# Side-chain substitutions in a minibinder against a bacterial nuclease domain

The target is a bacterial protein containing a Phage-Barnase-EndoU-ColicinE5/D-RelE like nuclease 2 domain. The binder, 89 residues long, is modelled against a site made of strands, neighboring helices and loops.

Target sequence: MHLVSSKNSVPIRLTDERWMHITTGHPEVADYLYEILATIENPDVIYEGNENGLIAAKSFPELNAKFVVVIYKEVSASDGFVINAFLSSKKQEFEKKKVLWKQLT

Starting binder: DEFDEDFDGDDWKEIFIDLMFNIGGDDIFEIDLDRIDDADELRRILSGVPGLSEIEIRRIIRFWRRHPEEFRRRIRRFRERRRRRRRRQ

Computed backbone of the complex, before any changes:
Amino acid sequence: MHLVSSKNSVPIRLTDERWMHITTGHPEVADYLYEILATIENPDVIYEGNENGLIAAKSFPELNAKFVVVIYKEVSASDGFVINAFLSSKKQEFEKKKVLWKQLT
Amino acid sequence: DEFDEDFDGDDWKEIFIDLMFNIGGDDIFEIDLDRIDDADELRRILSGVPGLSEIEIRRIIRFWRRHPEEFRRRIRRFRERRRRRRRRQ
């Protein structure tokens, strides 16, 4: 089980069961666990997700034209969990969503 | 049931997570998913959703085939909850 603090200082759990589900559906992210955790902790942007979820996104140089997307939920100020993670190149689809927070450049 | 294919509430939880949280896109849920009668059309729609893997798409289509009325009911319920949350932005 992995744990990382969100931008709102909420501890976000990535359980082993959830990680197995994520890597089964997205085998390409199996090598990018630390990038997933970094995306939660220090995202480039956070979008509003469905069902009060949050969508963090971050670009990494080694991923070329793709970026990491992490969907997670903050249940309370002291608990949250990862729902899914994947690589995407479809930035336009996420830019349609409401921006909750964005890294200043 | 004489078809001996159990509808498991835990299966719907995984489909709900895969469909509702991963889909994320407002455009998908404004399409009338509950009027789709063709698996190829449903697959085409789901293939446009960021974050849905091929495994997740197959599970969603399997559930829709086995329980089409339950699928439609859950999608309507989700759309109603979502609209209530967003009507006062």

At the start, the binder's first helix lies against target R18, H21, N50, E51, I83 and N84. Binder positions 50 to 55 meet target T24, G25, H26 and F94, while the fifth helix faces target N50 and E51.

All structures and binding effects described here are computed, not measured. Each trial alters the template, meaning the best design so far. Residues belong to the binder unless marked as the target's.

## Trial 1

Do W to E at position 12 and N to V at position 22 tend to improve or spoil binding? Both sit in the first helix, where W12 has no lasting contact and N22 hydrogen-bonds to target N84.

Result: They improve predicted binding, and the variant becomes the template. V22 packs against target I71 and forms a backbone-to-backbone hydrogen bond with target N50, while E56 gains a bond to target H26. E12 makes no steady contact, so valine's fit against the strands is the likelier cause, though neither substitution is tested alone.

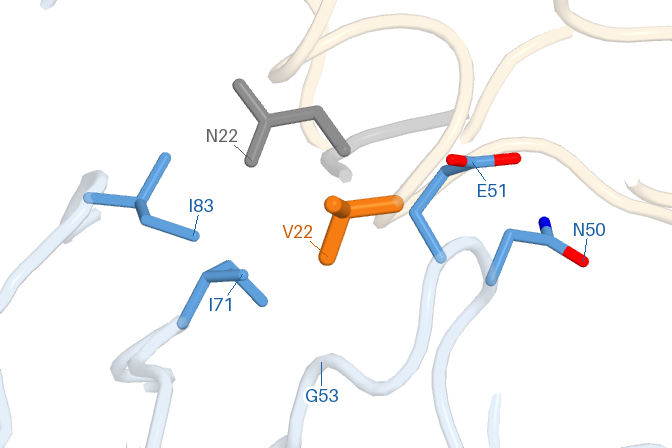
N to V at position 22, old binder overlaid on the new pose, with the old side chain gray, the new orange, and target N50, I71 and I83 blue. Each close-up shows one of several predicted models, with close polar atoms joined by dashes; the discussion ignores those that don't recur across predictions.

## Trial 2

What do F to V at position 7, I to Q at 23, E to D at 56 and R to H at 85 do to the strength of the complex? F7 has no steady contact, and I23 meets target I71, F86 and K97. E56 hydrogen-bonds to target H26 and N84, and R85 forms a salt bridge with target E51.

Result: They are predicted to weaken it. Q23 only grazes target K97, D56 only grazes target H21, and V7 and H85 hold nothing. Lost packing and lost polar bonds may both contribute.

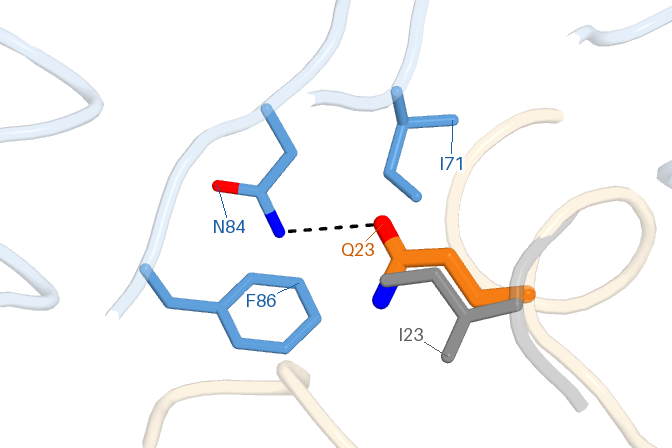
I to Q at position 23, with target I71, N84 and F86.

## Trial 3

Might F to D at position 21 be expected to give poorer binding? The backbone of F21 hydrogen-bonds to target N50.

Result: Yes, much poorer binding is expected, and no reliable pose emerges. Aspartate could make the same backbone bond, so the cost may lie in replacing a large hydrophobic ring with a charge.

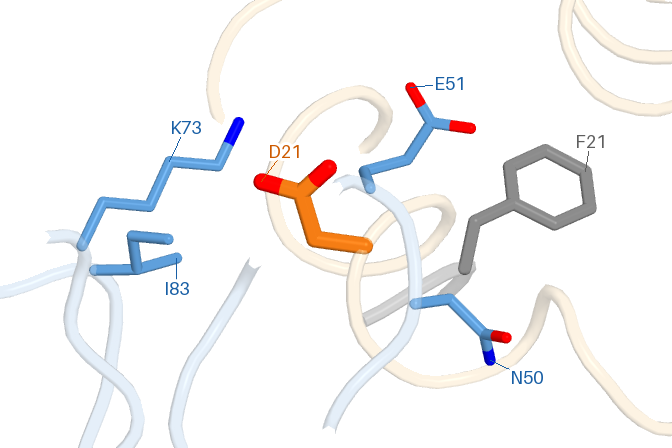
F to D at position 21, overlaid on the template's pose, with target N50, E51, K73 and I83.

## Trial 4

Does L to A at position 19 tend to improve or spoil binding? L19 rests against target I83 and N84.

Result: It seems to do neither in the prediction, and the template stays. A19 only brushes those residues, while V22 gains contact with target G53. The leucine's packing appears dispensable.

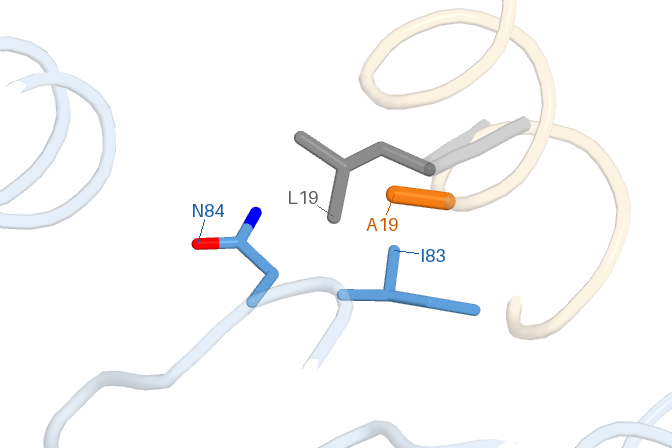
L to A at position 19, with target I83 and N84.

## Trial 5

What does E to S at position 56 do to the strength of the complex? E56, in the fourth helix, hydrogen-bonds to target H26 and N84.

Result: It greatly weakens the modelled complex, leaving the binder's placement uncertain. Serine is probably too short to reach both partners, as aspartate appears to be in trial 2.

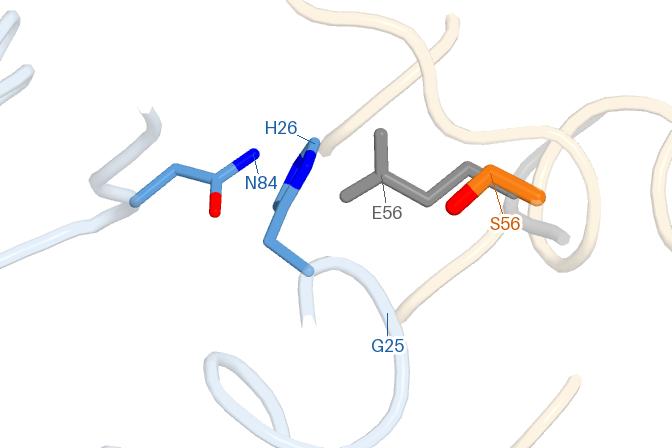
E to S at position 56, with target G25, H26 and N84.

## Trial 6

Might G to L at position 51 with R to K at 81 bind more poorly? Loop residue G51 skims target H26 and F86, and R81 forms a salt bridge with target E51.

Result: Yes, far poorer binding is expected, with no dependable pose. Lysine keeps the charge, so crowding of the loop by leucine is a plausible but untested cause.

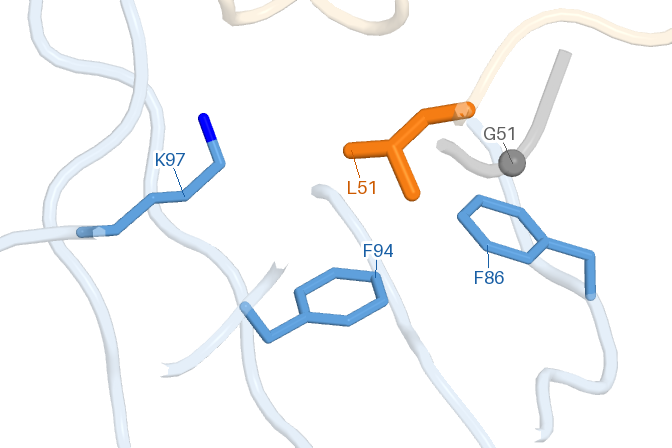
G to L at position 51, with target F86, F94 and K97.

## Trial 7

Do I to F at position 23 and F to Y at 78 improve or spoil binding? I23 lies against target I71 and F86, and F78 against target N50 and E51.

Result: They badly spoil predicted binding. Both add bulk, but without a trustworthy pose neither can be singled out.

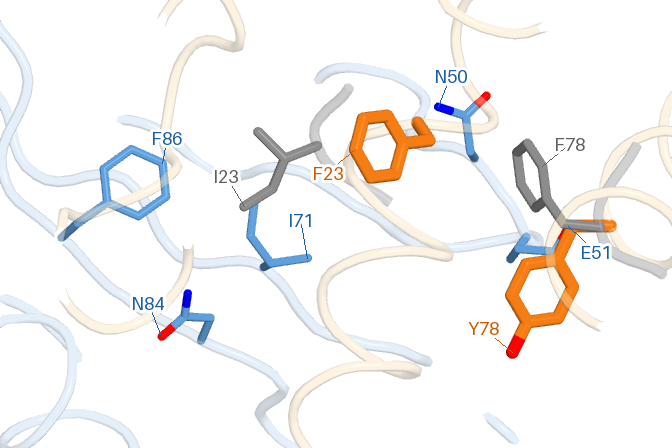
I to F at position 23 and F to Y at 78, overlaid on the template's pose, with target N50, E51, I71 and F86.

## Trial 8

How does the complex respond to I to L at position 15, D to E at 18, L to A at 19 and I to L at 23? Along the first helix, I15 touches target R18, D18 has no steady partner, L19 meets target I83 and N84, and I23 meets target I71, F86 and K97.

Result: It is predicted to strengthen, and all four enter the template. L15 adds contact with target F81, and L23 with target F94. E18 reaches target I83 and forms a salt bridge with target K73, while A19 keeps only slight contact. Glutamate's extra reach and the wider hydrophobic packing may share the credit.

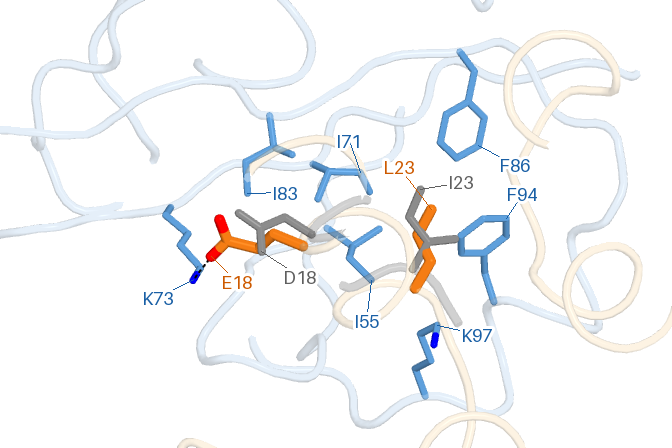
I to L at position 23 and D to E at 18, with target I71, K73, I83, F86 and F94.

## Trial 9

Might the variant with S to T at position 53 bind more poorly? Loop residue S53 hydrogen-bonds to the backbone of target G25.

Result: Yes, much poorer binding is expected, and the pose is uncertain. Threonine keeps the hydroxyl, so its extra methyl may crowd the target backbone or distort the loop.

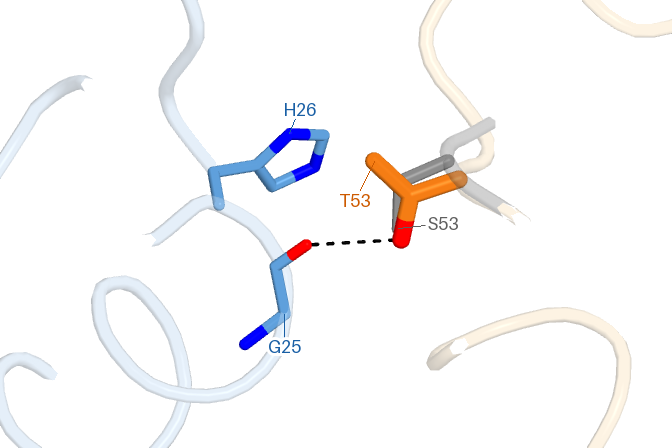
S to T at position 53, with target G25 and H26.

## Trial 10

Do E to W at position 12, L to D at 15, L to F at 23 and R to Y at 82 improve or spoil binding? E12 now has a salt bridge with target R18 and touches target H21. L15 meets target R18 and F81, L23 sits against target I71, F86 and F94, and R82 grazes target E51.

Result: They severely spoil predicted binding. W12 loses the salt bridge, D15 forms one with target R18 but leaves target F81, and Y82 makes little contact. F23 touches more residues, yet V22 loses target I55 and P50 loses target F94, so the ring may displace its neighbors.

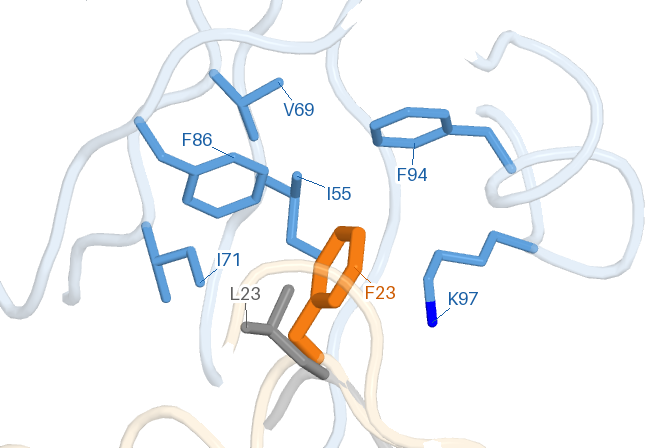
L to F at position 23, with target I55, I71, F86, F94 and K97.

## Trial 11

What do E to F at position 12, E to Y at 18, V to L at 22 and I to E at 55 do to the complex? E12 and E18 pair with target R18 and K73, respectively. V22 fits against target G53, I55 and I71, and the binder's own I55 touches target G25.

Result: They sharply weaken it in the prediction, and no convincing pose remains. Removing two salt bridges while enlarging a closely packed valine could explain this.

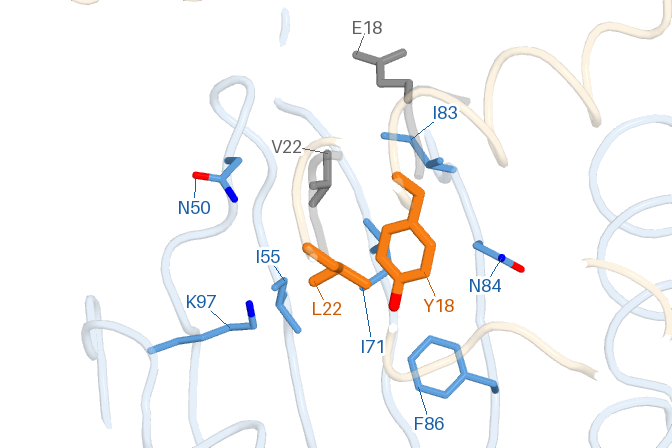
V to L at position 22 and E to Y at 18, overlaid on the template's pose, with target N50, I55, I71 and I83.

## Trial 12

Might E to F at position 12 alone give poorer binding? E12 contacts target R18 and H21.

Result: Yes, poorer binding is expected. F12 still rests on target H21 but cannot pair with the positive charge of target R18, which likely explains the loss.

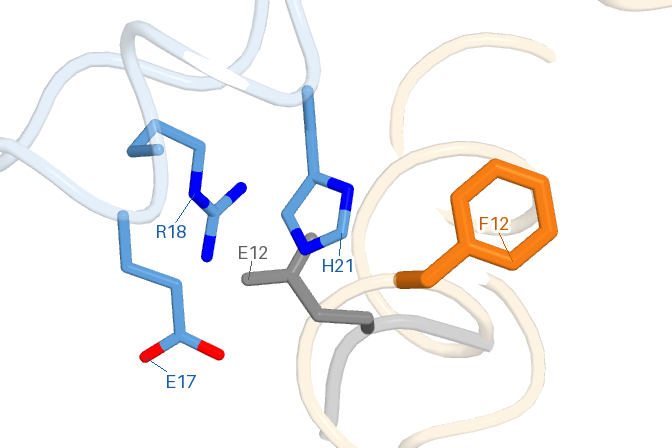
E to F at position 12, with target E17, R18 and H21.

## Trial 13

Does E to Y at position 12, replacing the same partner of target R18 and H21, improve or spoil binding?

Result: It spoils predicted binding. Y12 keeps only target H21, and E18 slips off target I83. A hydroxyl seems a poor replacement for the negative charge.

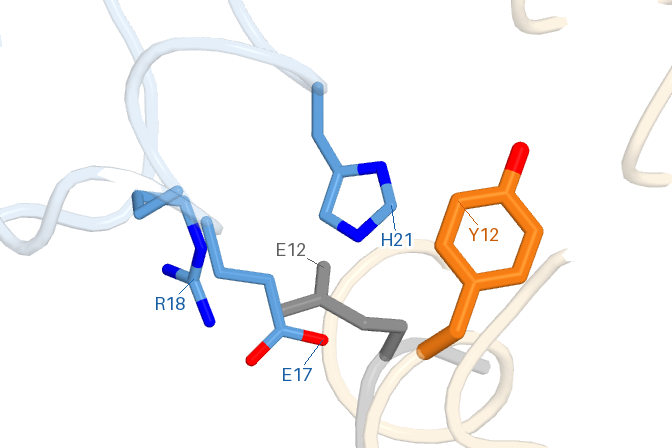
E to Y at position 12, with target E17, R18 and H21.

## Trial 14

What do D to E at position 6, L to A at 15, A to L at 19 and L to A at 23 do to the complex? D6 has no steady contact, and A19 brushes target I83 and N84. L15 covers target R18 and F81, and L23 covers target I71, F86 and F94.

Result: They weaken the modelled complex, and the pose shifts. L19 regains its packing and E6 stays free, but A15 scarcely reaches target R18 and A23 keeps only its backbone bond to target K97. The lost hydrophobic contact probably outweighs the gain.

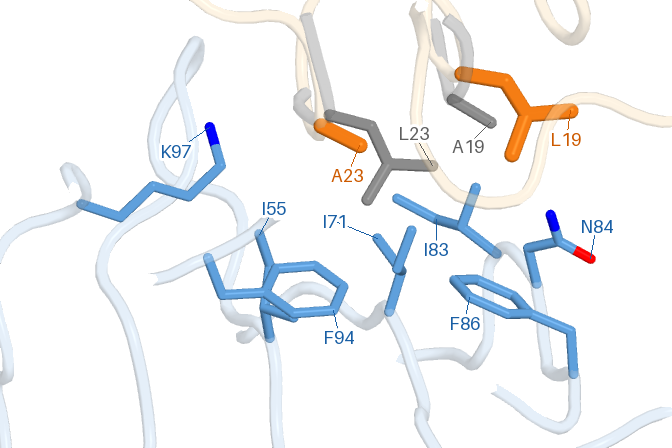
L to A at position 23 and A to L at 19, with target I71, I83, N84, F86 and F94.

## Trial 15

Might F to L at position 16 be expected to give poorer binding? F16, in the first helix, has no lasting target contact in the template.

Result: No; it is predicted to bind far better, and becomes the template. L16 has no lasting contact either, so the contacts do not explain the gain.

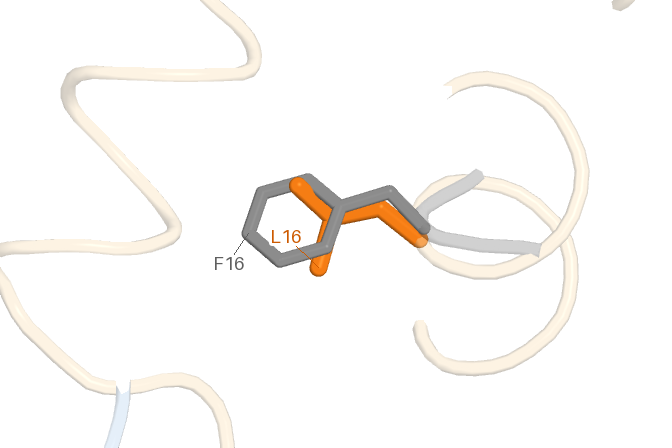
F to L at position 16, with no target residue close enough to draw.

## Trial 16

Do E to V at position 12, E to Y at 18, V to T at 22 and G to F at 51 improve or spoil binding? E12 now touches only target H21. E18 meets target K73 and I83, V22 meets target N50, G53, I55 and I71, and the G51 backbone bonds to target H26.

Result: They greatly spoil predicted binding, leaving no reliable pose. A lost salt bridge, a hydroxyl among hydrophobic residues and a crowded loop are all possible causes.

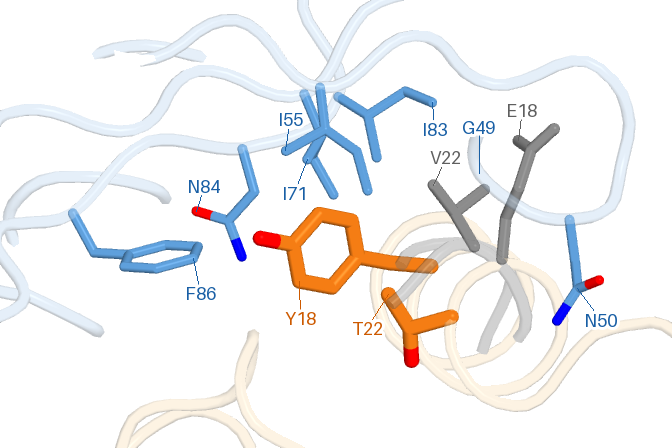
V to T at position 22 and E to Y at 18, overlaid on the template's pose, with target N50, I55, I71 and I83.

## Trial 17

What do G to I at position 24 and F to Y at 78 do to the complex? The backbone of loop residue G24 hydrogen-bonds to target N50, and F78 leans on target E51.

Result: They are predicted to weaken it. Y78 gains a hydrogen bond to target N50, but I24, F21 and F29 lose hold of that residue. Glycine may permit a backbone shape that isoleucine resists, though its effect is not isolated.

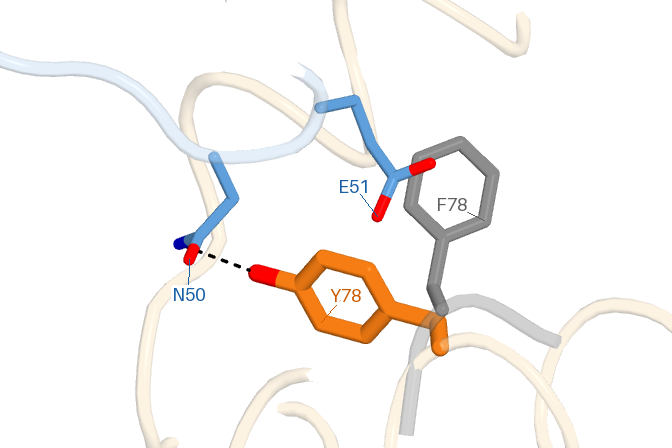
F to Y at position 78, old binder overlaid on the new pose, with target N50 and E51.

## Trial 18

Might M to L at position 20 with D to V at 32 bind more poorly? Neither M20, in the first helix, nor D32, in a loop, steadily touches the target.

Result: Yes, poorer binding is expected. Neither new residue engages the target, and L23 even regains target F94, so the contacts offer no explanation.

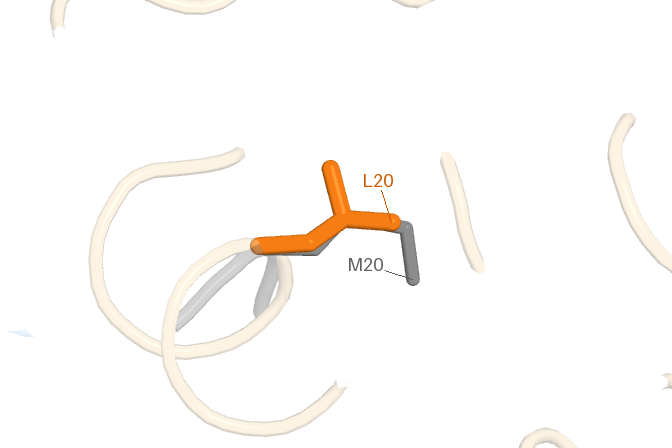
M to L at position 20, with no target residue close enough to draw.

## Trial 19

Does D to V at position 32 alone, where the aspartate has no steady target partner, improve or spoil binding?

Result: It spoils predicted binding, which could account for trial 18. V32 has no partner either, but F29 loses contact with target N50, suggesting an indirect effect through the loop's shape.

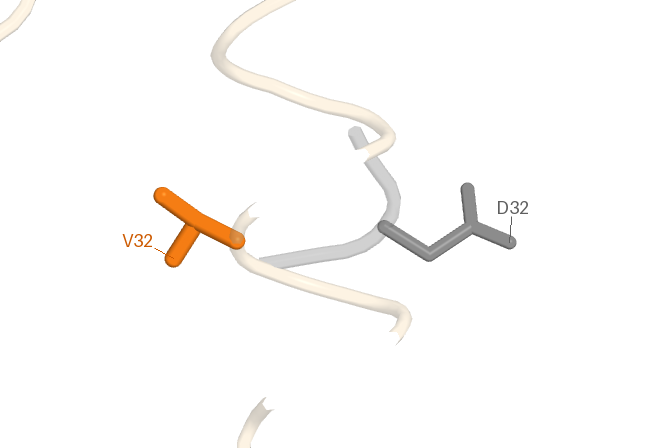
D to V at position 32, old binder overlaid on the new pose, with no target residue close enough to draw.

## The final design

The best design comes from trial 15 and is predicted to bind far better than the start, with a confidently modelled interface. It carries W to E at position 12, I to L at 15, F to L at 16, D to E at 18, L to A at 19, N to V at 22 and I to L at 23, all in the first helix.

Final binder: DEFDEDFDGDDEKELLIEAMFVLGGDDIFEIDLDRIDDADELRRILSGVPGLSEIEIRRIIRFWRRHPEEFRRRIRRFRERRRRRRRRQ

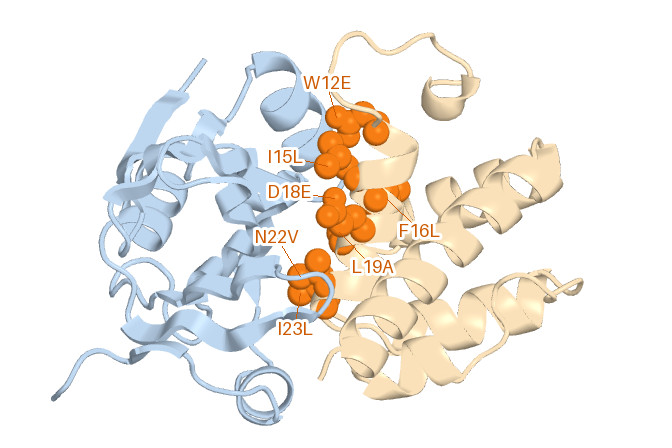
The final complex, with the target pale blue, the binder pale orange and side chains that differ from the start as orange spheres.

## What does this target want from a binder?

The predictions favor medium-sized hydrophobic side chains against the target's strands: L15 on target F81, V22 on target I55 and I71, and L23 on target I71 and F86. They also favor glutamate at 18, paired with target K73. These preferences all come from combined substitutions. Single substitutions support leucine at 16, for unclear reasons, and glutamate over aromatics at 12, although its salt bridge with target R18 is absent from the final model. Position 19 accepts alanine or leucine.

Around this core, the backbones of F21, V22 and G24 hold target N50, S53 bonds to target G25, and E56 spans target H26 and N84. R81 and R85 supply positive charge to target E51.

The predictions disfavor aspartate at 21, threonine at 53, a shorter side chain at 56 and valine at 32. Less directly, they argue against bulk in place of G24 or G51, and against aromatic, polar or very small side chains at 23.